# A nanobody against a helix-turn-helix protein

Our target is a helix-turn-helix family protein from Bacilli.

Target sequence: MSVQENIKKIREAKGITQTSVAKYASLSEMQYYRLEKEAKKIDPNVLFYIAKFLGVDMNIFFNDELTDNVIKDFVK

Starting nanobody, numbered sequentially along the chain: QVQLQESGGGLVQPGGSLRLSCAASGDFFSIYQMGWYRQSPGKQRELVATILSDGDTFHVYSVKGRFTISRENAKNAWYLQMNSLKPEDTGVYYCHAIRRSGRGSWGQGTQVTVSS

Predicted starting complex, target first:
Amino acid sequence: MSVQENIKKIREAKGITQTSVAKYASLSEMQYYRLEKEAKKIDPNVLFYIAKFLGVDMNIFFNDELTDNVIKDFVK
Amino acid sequence: QVQLQESGGGLVQPGGSLRLSCAASGDFFSIYQMGWYRQSPGKQRELVATILSDGDTFHVYSVKGRFTISRENAKNAWYLQMNSLKPEDTGVYYCHAIRRSGRGSWGQGTQVTVSS
Repeated sequence: MSVQENIKKIREAKGITQTSVAKYASLSEMQYYRLEKEAKKIDPNVLFYIAKFLGVDMNIFFNDELTDNVIKDFVK
Repeated sequence: QVQLQESGGGLVQPGGSLRLSCAASGDFFSIYQMGWYRQSPGKQRELVATILSDGDTFHVYSVKGRFTISRENAKNAWYLQMNSLKPEDTGVYYCHAIRRSGRGSWGQGTQVTVSS
């Protein structure tokens, strides 16, 4: 899975809207929407704020197994 | 090993106020981030407000200006002040702690009902 898919999975599992993440990361709603959908390199500074807001280490997004473990830990 | 207990829920009329409390016990020094979530029947839990590790707060648009998350470090407690309550705010409210280990803990929830 891509980094973008892992971000989306964690965000959805935590019940967090795209609008909320976008606002915290100083992105427009459309910019964040495209970030989750497009297989592009993500600005490290933006990724830092996304990780901070979602309450995870940034490295988790780069590892499918770690992402899945976060999701399981959150969803009962 | 963090235990979370919510309190302060209840039945209130539209326009009313409630103050929810979340008390942590056990290894509460390990708490890194705290959030308030709510769940209506048949829906997924959704974020309402969060207080981040550096003290920054965030409130979702639907509650901004009406709800305020806060922390009282001396009591190891977190609060959600809810003003100008609406029927659509009805649900079970949960606090959720993310510990420095990366593991999460949920409280048991407190019911908030807004109706005439």

Every structure and effect here comes from a structural model: a likely prediction, but one unverified by experiment.

## CDR3 and CDR2, facing the target's Asp73 and Lys52

We begin in CDR3 with p.Arg103Tyr, and predicted binding is improved. The arginine forms a salt bridge with target Asp73; tyrosine instead lies against target Asn69, Val70 and Asp73. Elsewhere, binder Gln44 gains a hydrogen bond to the backbone of target Glu12. A broad ring may suit this patch better than a single charge pair. This design becomes the reference, our best so far and the basis for the next change.

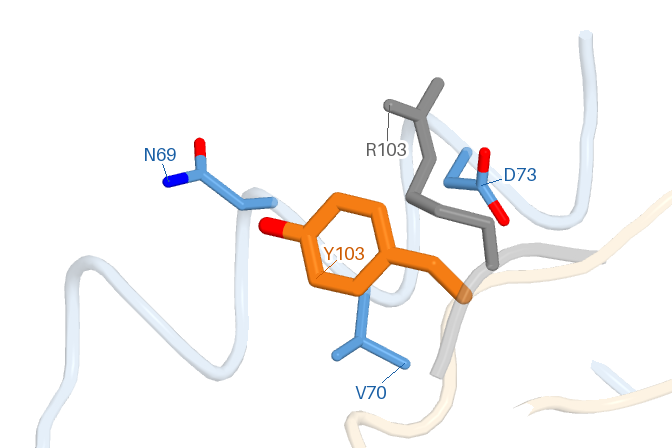
Here is p.Arg103Tyr, with the old side chain gray, the new one orange, and target Asn69, Val70 and Asp73 blue. Dashes in these pictures mark polar contacts in a single prediction; the description keeps to bonds found in a majority of the models.

In CDR2, p.Leu52Lys/p.Asp54Ser is predicted to destabilize the complex greatly. In the reference, the leucine rests against target Tyr24 and Phe53, and the aspartate pairs with target Lys52. The variant cannot be placed reliably. Losing a negative charge while adding a positive one near that lysine is plausibly unfavorable, though we cannot separate the changes.

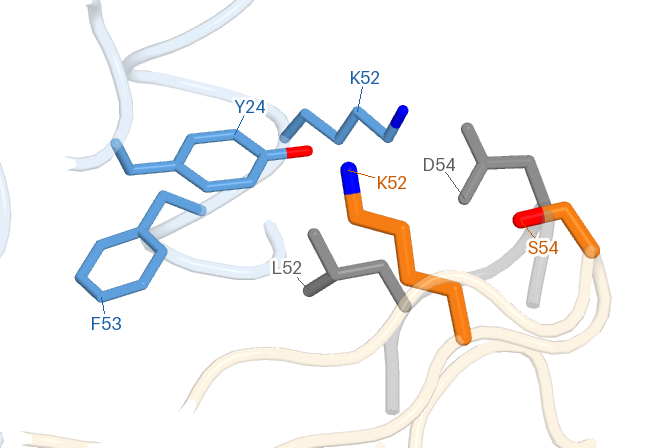
The p.Leu52Lys/p.Asp54Ser variant is laid onto the reference pose beside target Tyr24, Lys52 and Phe53.

With p.Tyr103Val, predicted binding is sharply reduced, and no dependable arrangement emerges. Short, branched valine probably cannot span target Asn69, Val70 and Asp73 as the ring does, so we keep tyrosine.

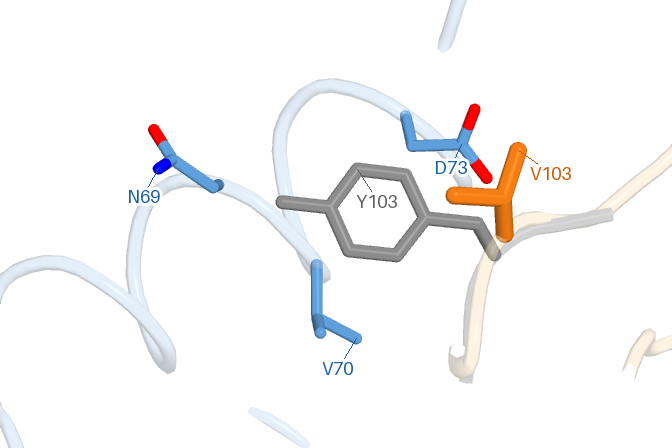
We see p.Tyr103Val on the reference pose, with target Asn69, Val70 and Asp73.

Also in CDR3, p.Ile98Glu reduces predicted binding. Isoleucine sits against target Gly55, whereas glutamate forms a salt bridge with target Lys14 and touches Val70. The binder shifts: its Tyr32 and Gln33 gain contacts along target Gly55 to Asp57, but its Leu52 leaves target Tyr24, and its Phe58 leaves target Ser20 and Lys23. The new salt bridge apparently does not repay the lost packing.

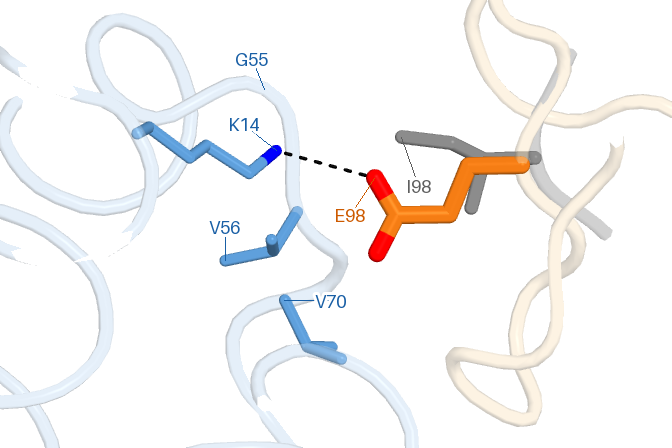
For p.Ile98Glu, the old binder is laid onto the new pose, near target Lys14, Gly55, Val56 and Val70.

Next, p.Gly102Thr is predicted to destabilize the complex severely. The glycine only grazes target Gly55, Val56, Val70 and Asp73, and the variant's placement is uncertain. Threonine branches right beside the backbone, which may be awkward at this point in CDR3.

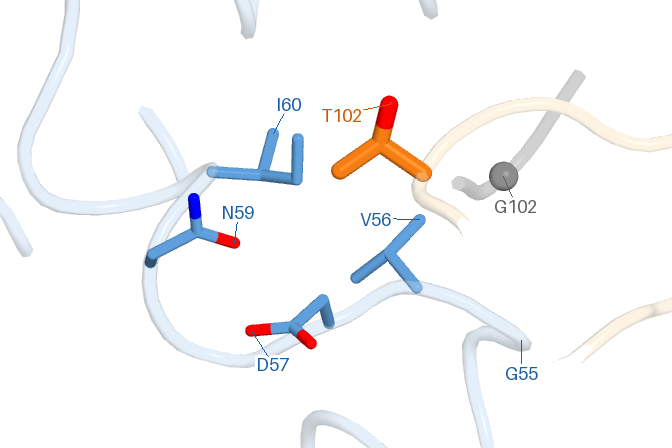
The p.Gly102Thr change appears with target Gly55, Val56, Asp57, Asn59 and Ile60.

What about p.Gly104Phe? Predicted binding is greatly reduced. This glycine hydrogen-bonds through its backbone to target Asp73, and with phenylalanine the model settles on no clear complex. A bulky ring could prevent that close approach.

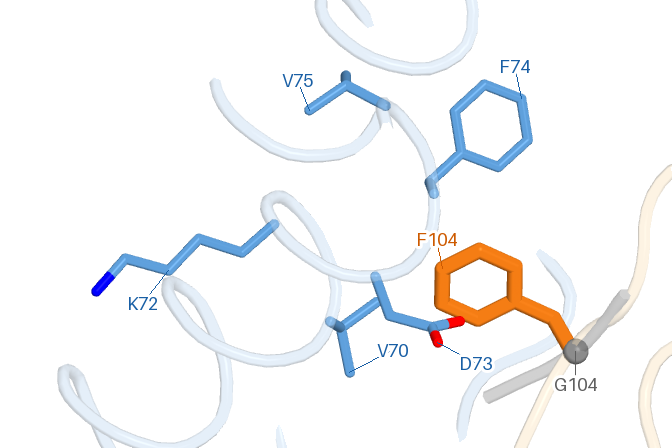
Overlaid on the reference pose, p.Gly104Phe is shown with target Val70, Asp73 and Phe74.

## The loops along the target's Phe53 to Asp57

Under p.Phe58Ile/p.Arg100Asp, predicted binding is steeply reduced. Binder Phe58, in CDR2, contacts target Ser20, Lys23 and Phe53, while binder Arg100 just brushes target Val56 and Asp57. The variant has no trustworthy placement. Lost aromatic packing could be responsible, as could repulsion from target Asp57.

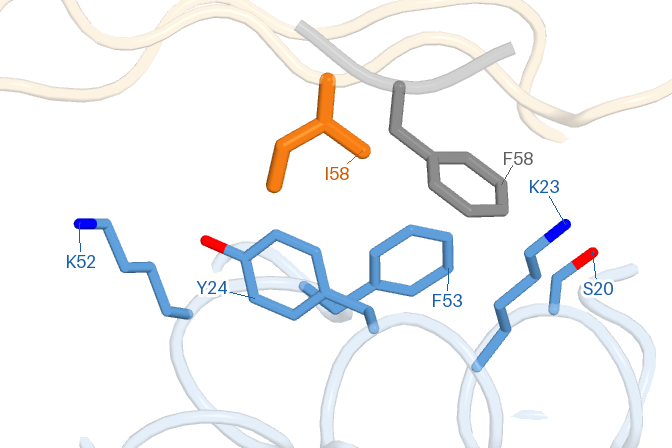
This view shows p.Phe58Ile among target Ser20, Lys23, Tyr24, Lys52 and Phe53.

The CDR3 change p.Arg99Gly is predicted to destabilize the complex strongly, leaving its geometry unresolved. The arginine hardly reaches target Gly55, so the contacts do not explain this. Perhaps glycine makes the loop too flexible.

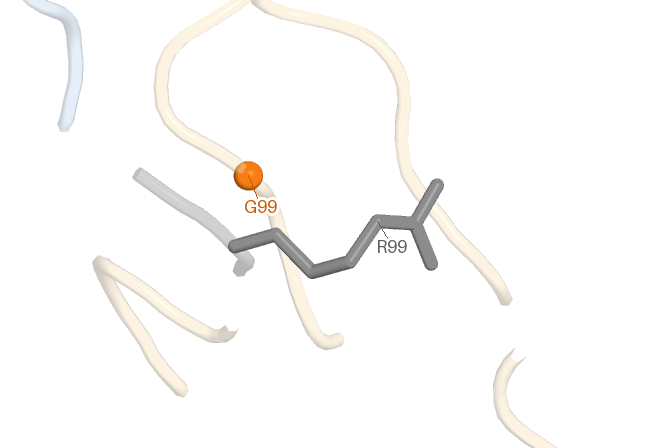
At p.Arg99Gly, no target residue is near enough to draw.

Two positions along, p.Ser101Thr reduces predicted binding. Serine lightly touches target Ile60 and Val70; threonine skims Leu66 and Asn69 as the binder moves. Binder Tyr32, Phe58 and His96 gain contacts with target Asp57, Lys52 and Asp73, respectively. However, the binder loses Gln44's hydrogen bond, Leu52's contact with target Tyr24 and Asp54's salt bridge. One extra methyl group seems to unsettle distant contacts.

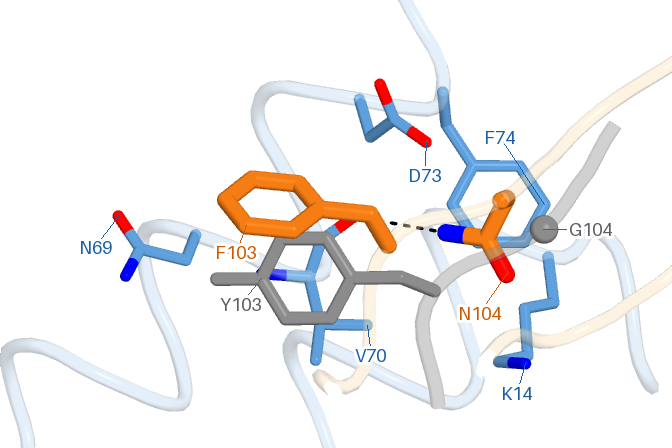
No target residue is close enough to appear beside p.Ser101Thr.

Let us correct the order here: the trial below comes before p.Ser101Thr, and both start from the same reference.

For p.Tyr103Phe/p.Gly104Asn, predicted binding is greatly reduced, with no reliable complex. The ring facing target Asn69, Val70 and Asp73 loses its hydroxyl, and the glycine bonded to Asp73 gains a side chain. Either change could be responsible.

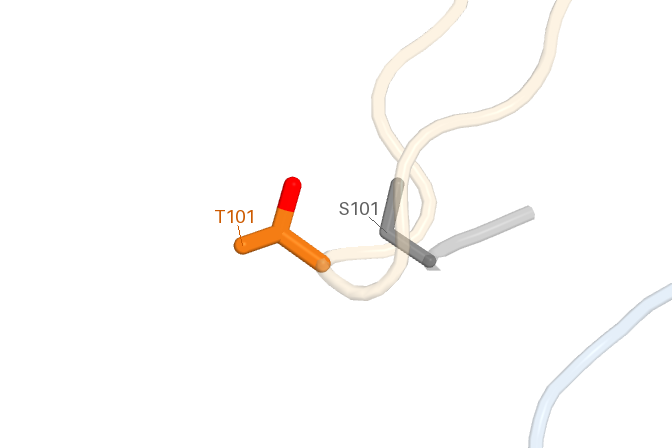
This close-up returns to p.Ser101Thr, with no target residue drawn.

Back in CDR2, p.Leu52Glu is predicted to destabilize the complex greatly, and the binder's position becomes uncertain. Leucine offers target Tyr24 and Phe53 a nonpolar surface. Burying a carboxylate against those rings is probably costly, even with target Lys52 nearby.

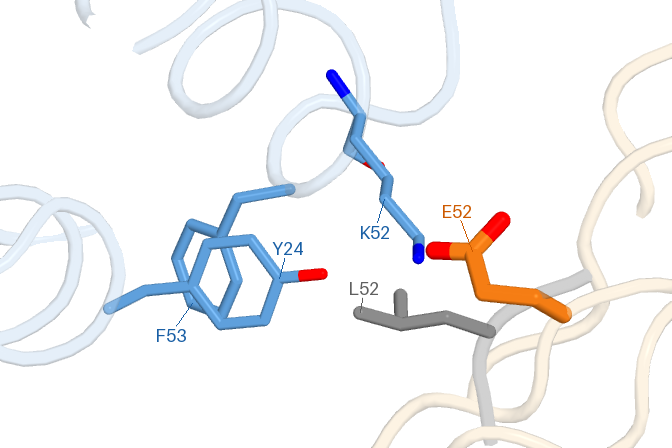
Target Tyr24, Lys52 and Phe53 are drawn around p.Leu52Glu.

With p.Gln33Asp/p.Phe58Leu, predicted binding is heavily reduced. Binder Gln33, in CDR1, lies at the fringe of target Lys52, Phe53 and Gly55, while the phenylalanine covers target Ser20, Lys23 and Phe53. No convincing arrangement results, and we cannot distinguish the added charge from the lost ring.

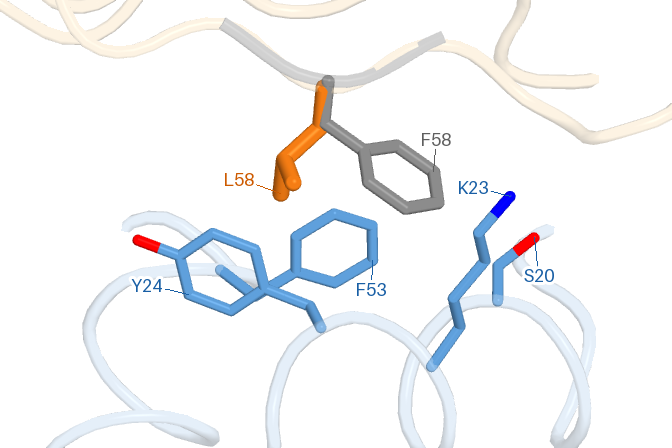
On the reference pose, p.Phe58Leu faces target Ser20, Lys23, Tyr24 and Phe53.

Now p.Ile98Tyr is predicted to destabilize the complex severely, with no clear placement. Isoleucine fits against target Gly55, where tyrosine may be too large. Together with the glutamate trial, this suggests a preference for a compact nonpolar side chain.

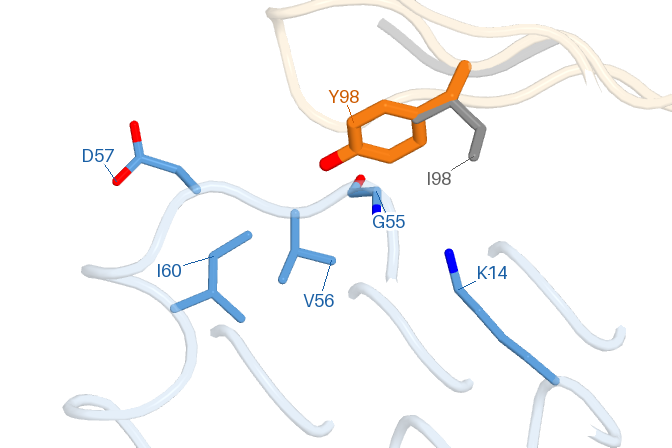
The reference pose carries p.Ile98Tyr near target Lys14, Gly55, Val56, Asp57 and Ile60.

## CDR2 at the target's Tyr24 and Lys52

With p.Leu52Trp, predicted binding is greatly improved. Tryptophan keeps leucine's contacts with target Tyr24 and Phe53, and also lies against target Lys52 and hydrogen-bonds to its backbone. Binder Gln33 gains a hydrogen bond to the backbone of target Phe53, while binder Asp56 gains one to target Tyr24 and a salt bridge with Lys52. The indole likely suits this site by combining a wide nonpolar face with a hydrogen-bond donor. This becomes the reference.

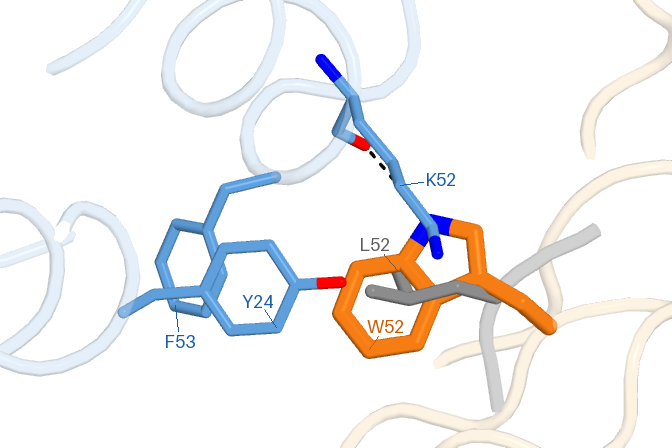
Here p.Leu52Trp sits beside target Tyr24, Lys52 and Phe53.

Nearby, p.Asp56Leu/p.Phe58Tyr sharply reduces predicted binding, and the model cannot position the binder reliably. Leucine cannot reproduce the aspartate's polar bonds to target Tyr24 and Lys52. Tyrosine adds a hydroxyl where the ring meets target Ser20, Lys23, Tyr24 and Phe53. Either or both may matter.

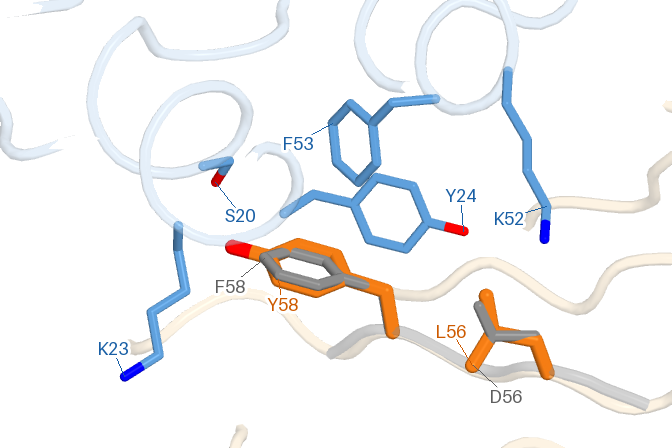
We overlay p.Asp56Leu/p.Phe58Tyr on the reference pose, with target Ser20, Lys23, Tyr24, Lys52 and Phe53.

The change p.Asp54Asn is predicted to destabilize the complex strongly. The salt bridge with target Lys52 dwindles to a faint contact, and binder Asp56 loses its hydrogen bond to target Tyr24. Since asparagine is about the size of aspartate, the charge appears to be what counts.

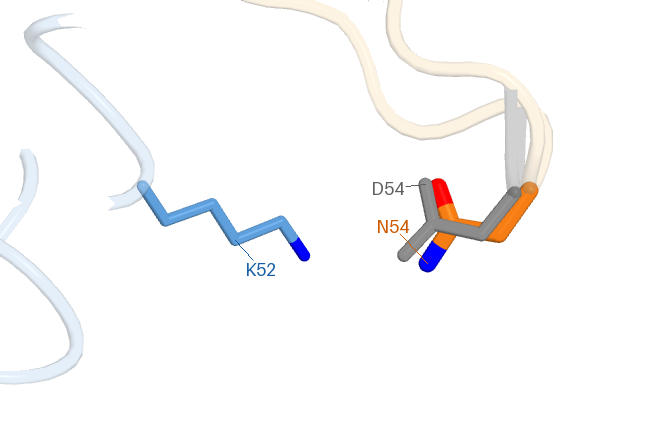
The p.Asp54Asn change is drawn with target Lys52.

## CDR1 and CDR3 around the target's Gly55

With p.Tyr32Arg/p.Gly102Met, predicted binding is improved. The CDR1 tyrosine only skims target Lys52, whereas arginine hydrogen-bonds to the backbone of target Gly55. Methionine replaces glycine's glancing contacts with packing against target Val56 and Asp57, although binder Tyr103 loses its contact with target Val70. An unbranched, flexible chain may fit where threonine does not, but neither change can take the credit alone. Both enter the reference.

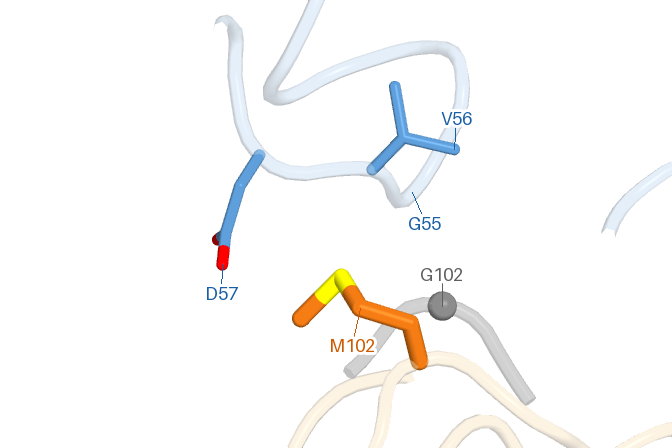
This view shows p.Gly102Met with target Gly55, Val56 and Asp57.

## The interface as a whole

Our best design carries p.Tyr32Arg/p.Leu52Trp/p.Gly102Met/p.Arg103Tyr, and its predicted binding is greatly improved over the start.

Final sequence: QVQLQESGGGLVQPGGSLRLSCAASGDFFSIRQMGWYRQSPGKQRELVATIWSDGDTFHVYSVKGRFTISRENAKNAWYLQMNSLKPEDTGVYYCHAIRRSMYGSWGQGTQVTVSS

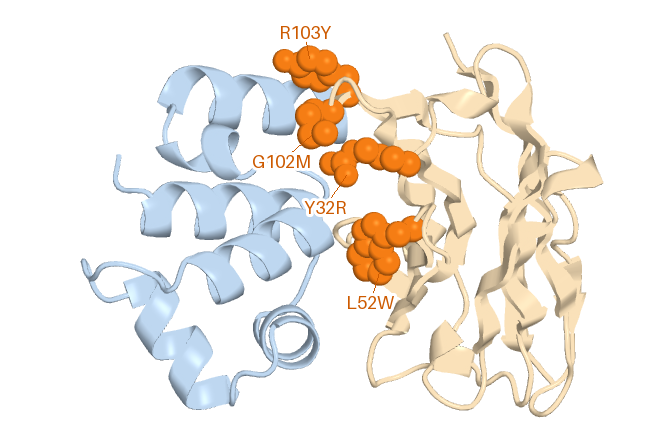
The whole complex shows the target in pale blue, the binder in pale orange and the changed side chains as orange spheres.

So what does this target want? In CDR2, the predictions favor tryptophan at 52 against target Tyr24 and Phe53, and a negative charge at 54 for target Lys52. Binder Asp56 and Phe58 complete that patch, though they are changed only in paired trials.

In CDR3, they favor compact, nonpolar Ile98, tyrosine at 103 and glycine at 104, with Arg99 and Ser101 left alone. Binder Arg32 and Met102 are favored as a pair. Untested contacts also contribute to the modelled interface: binder Tyr37, His96 and Trp106 surround target Phe74, and binder Leu47 meets target Gly15 and Ile16.

The predictions argue against charge at binder position 52, a neutral residue at 54, glutamate or tyrosine at 98, short branched side chains at 101 to 103, and bulk at 104.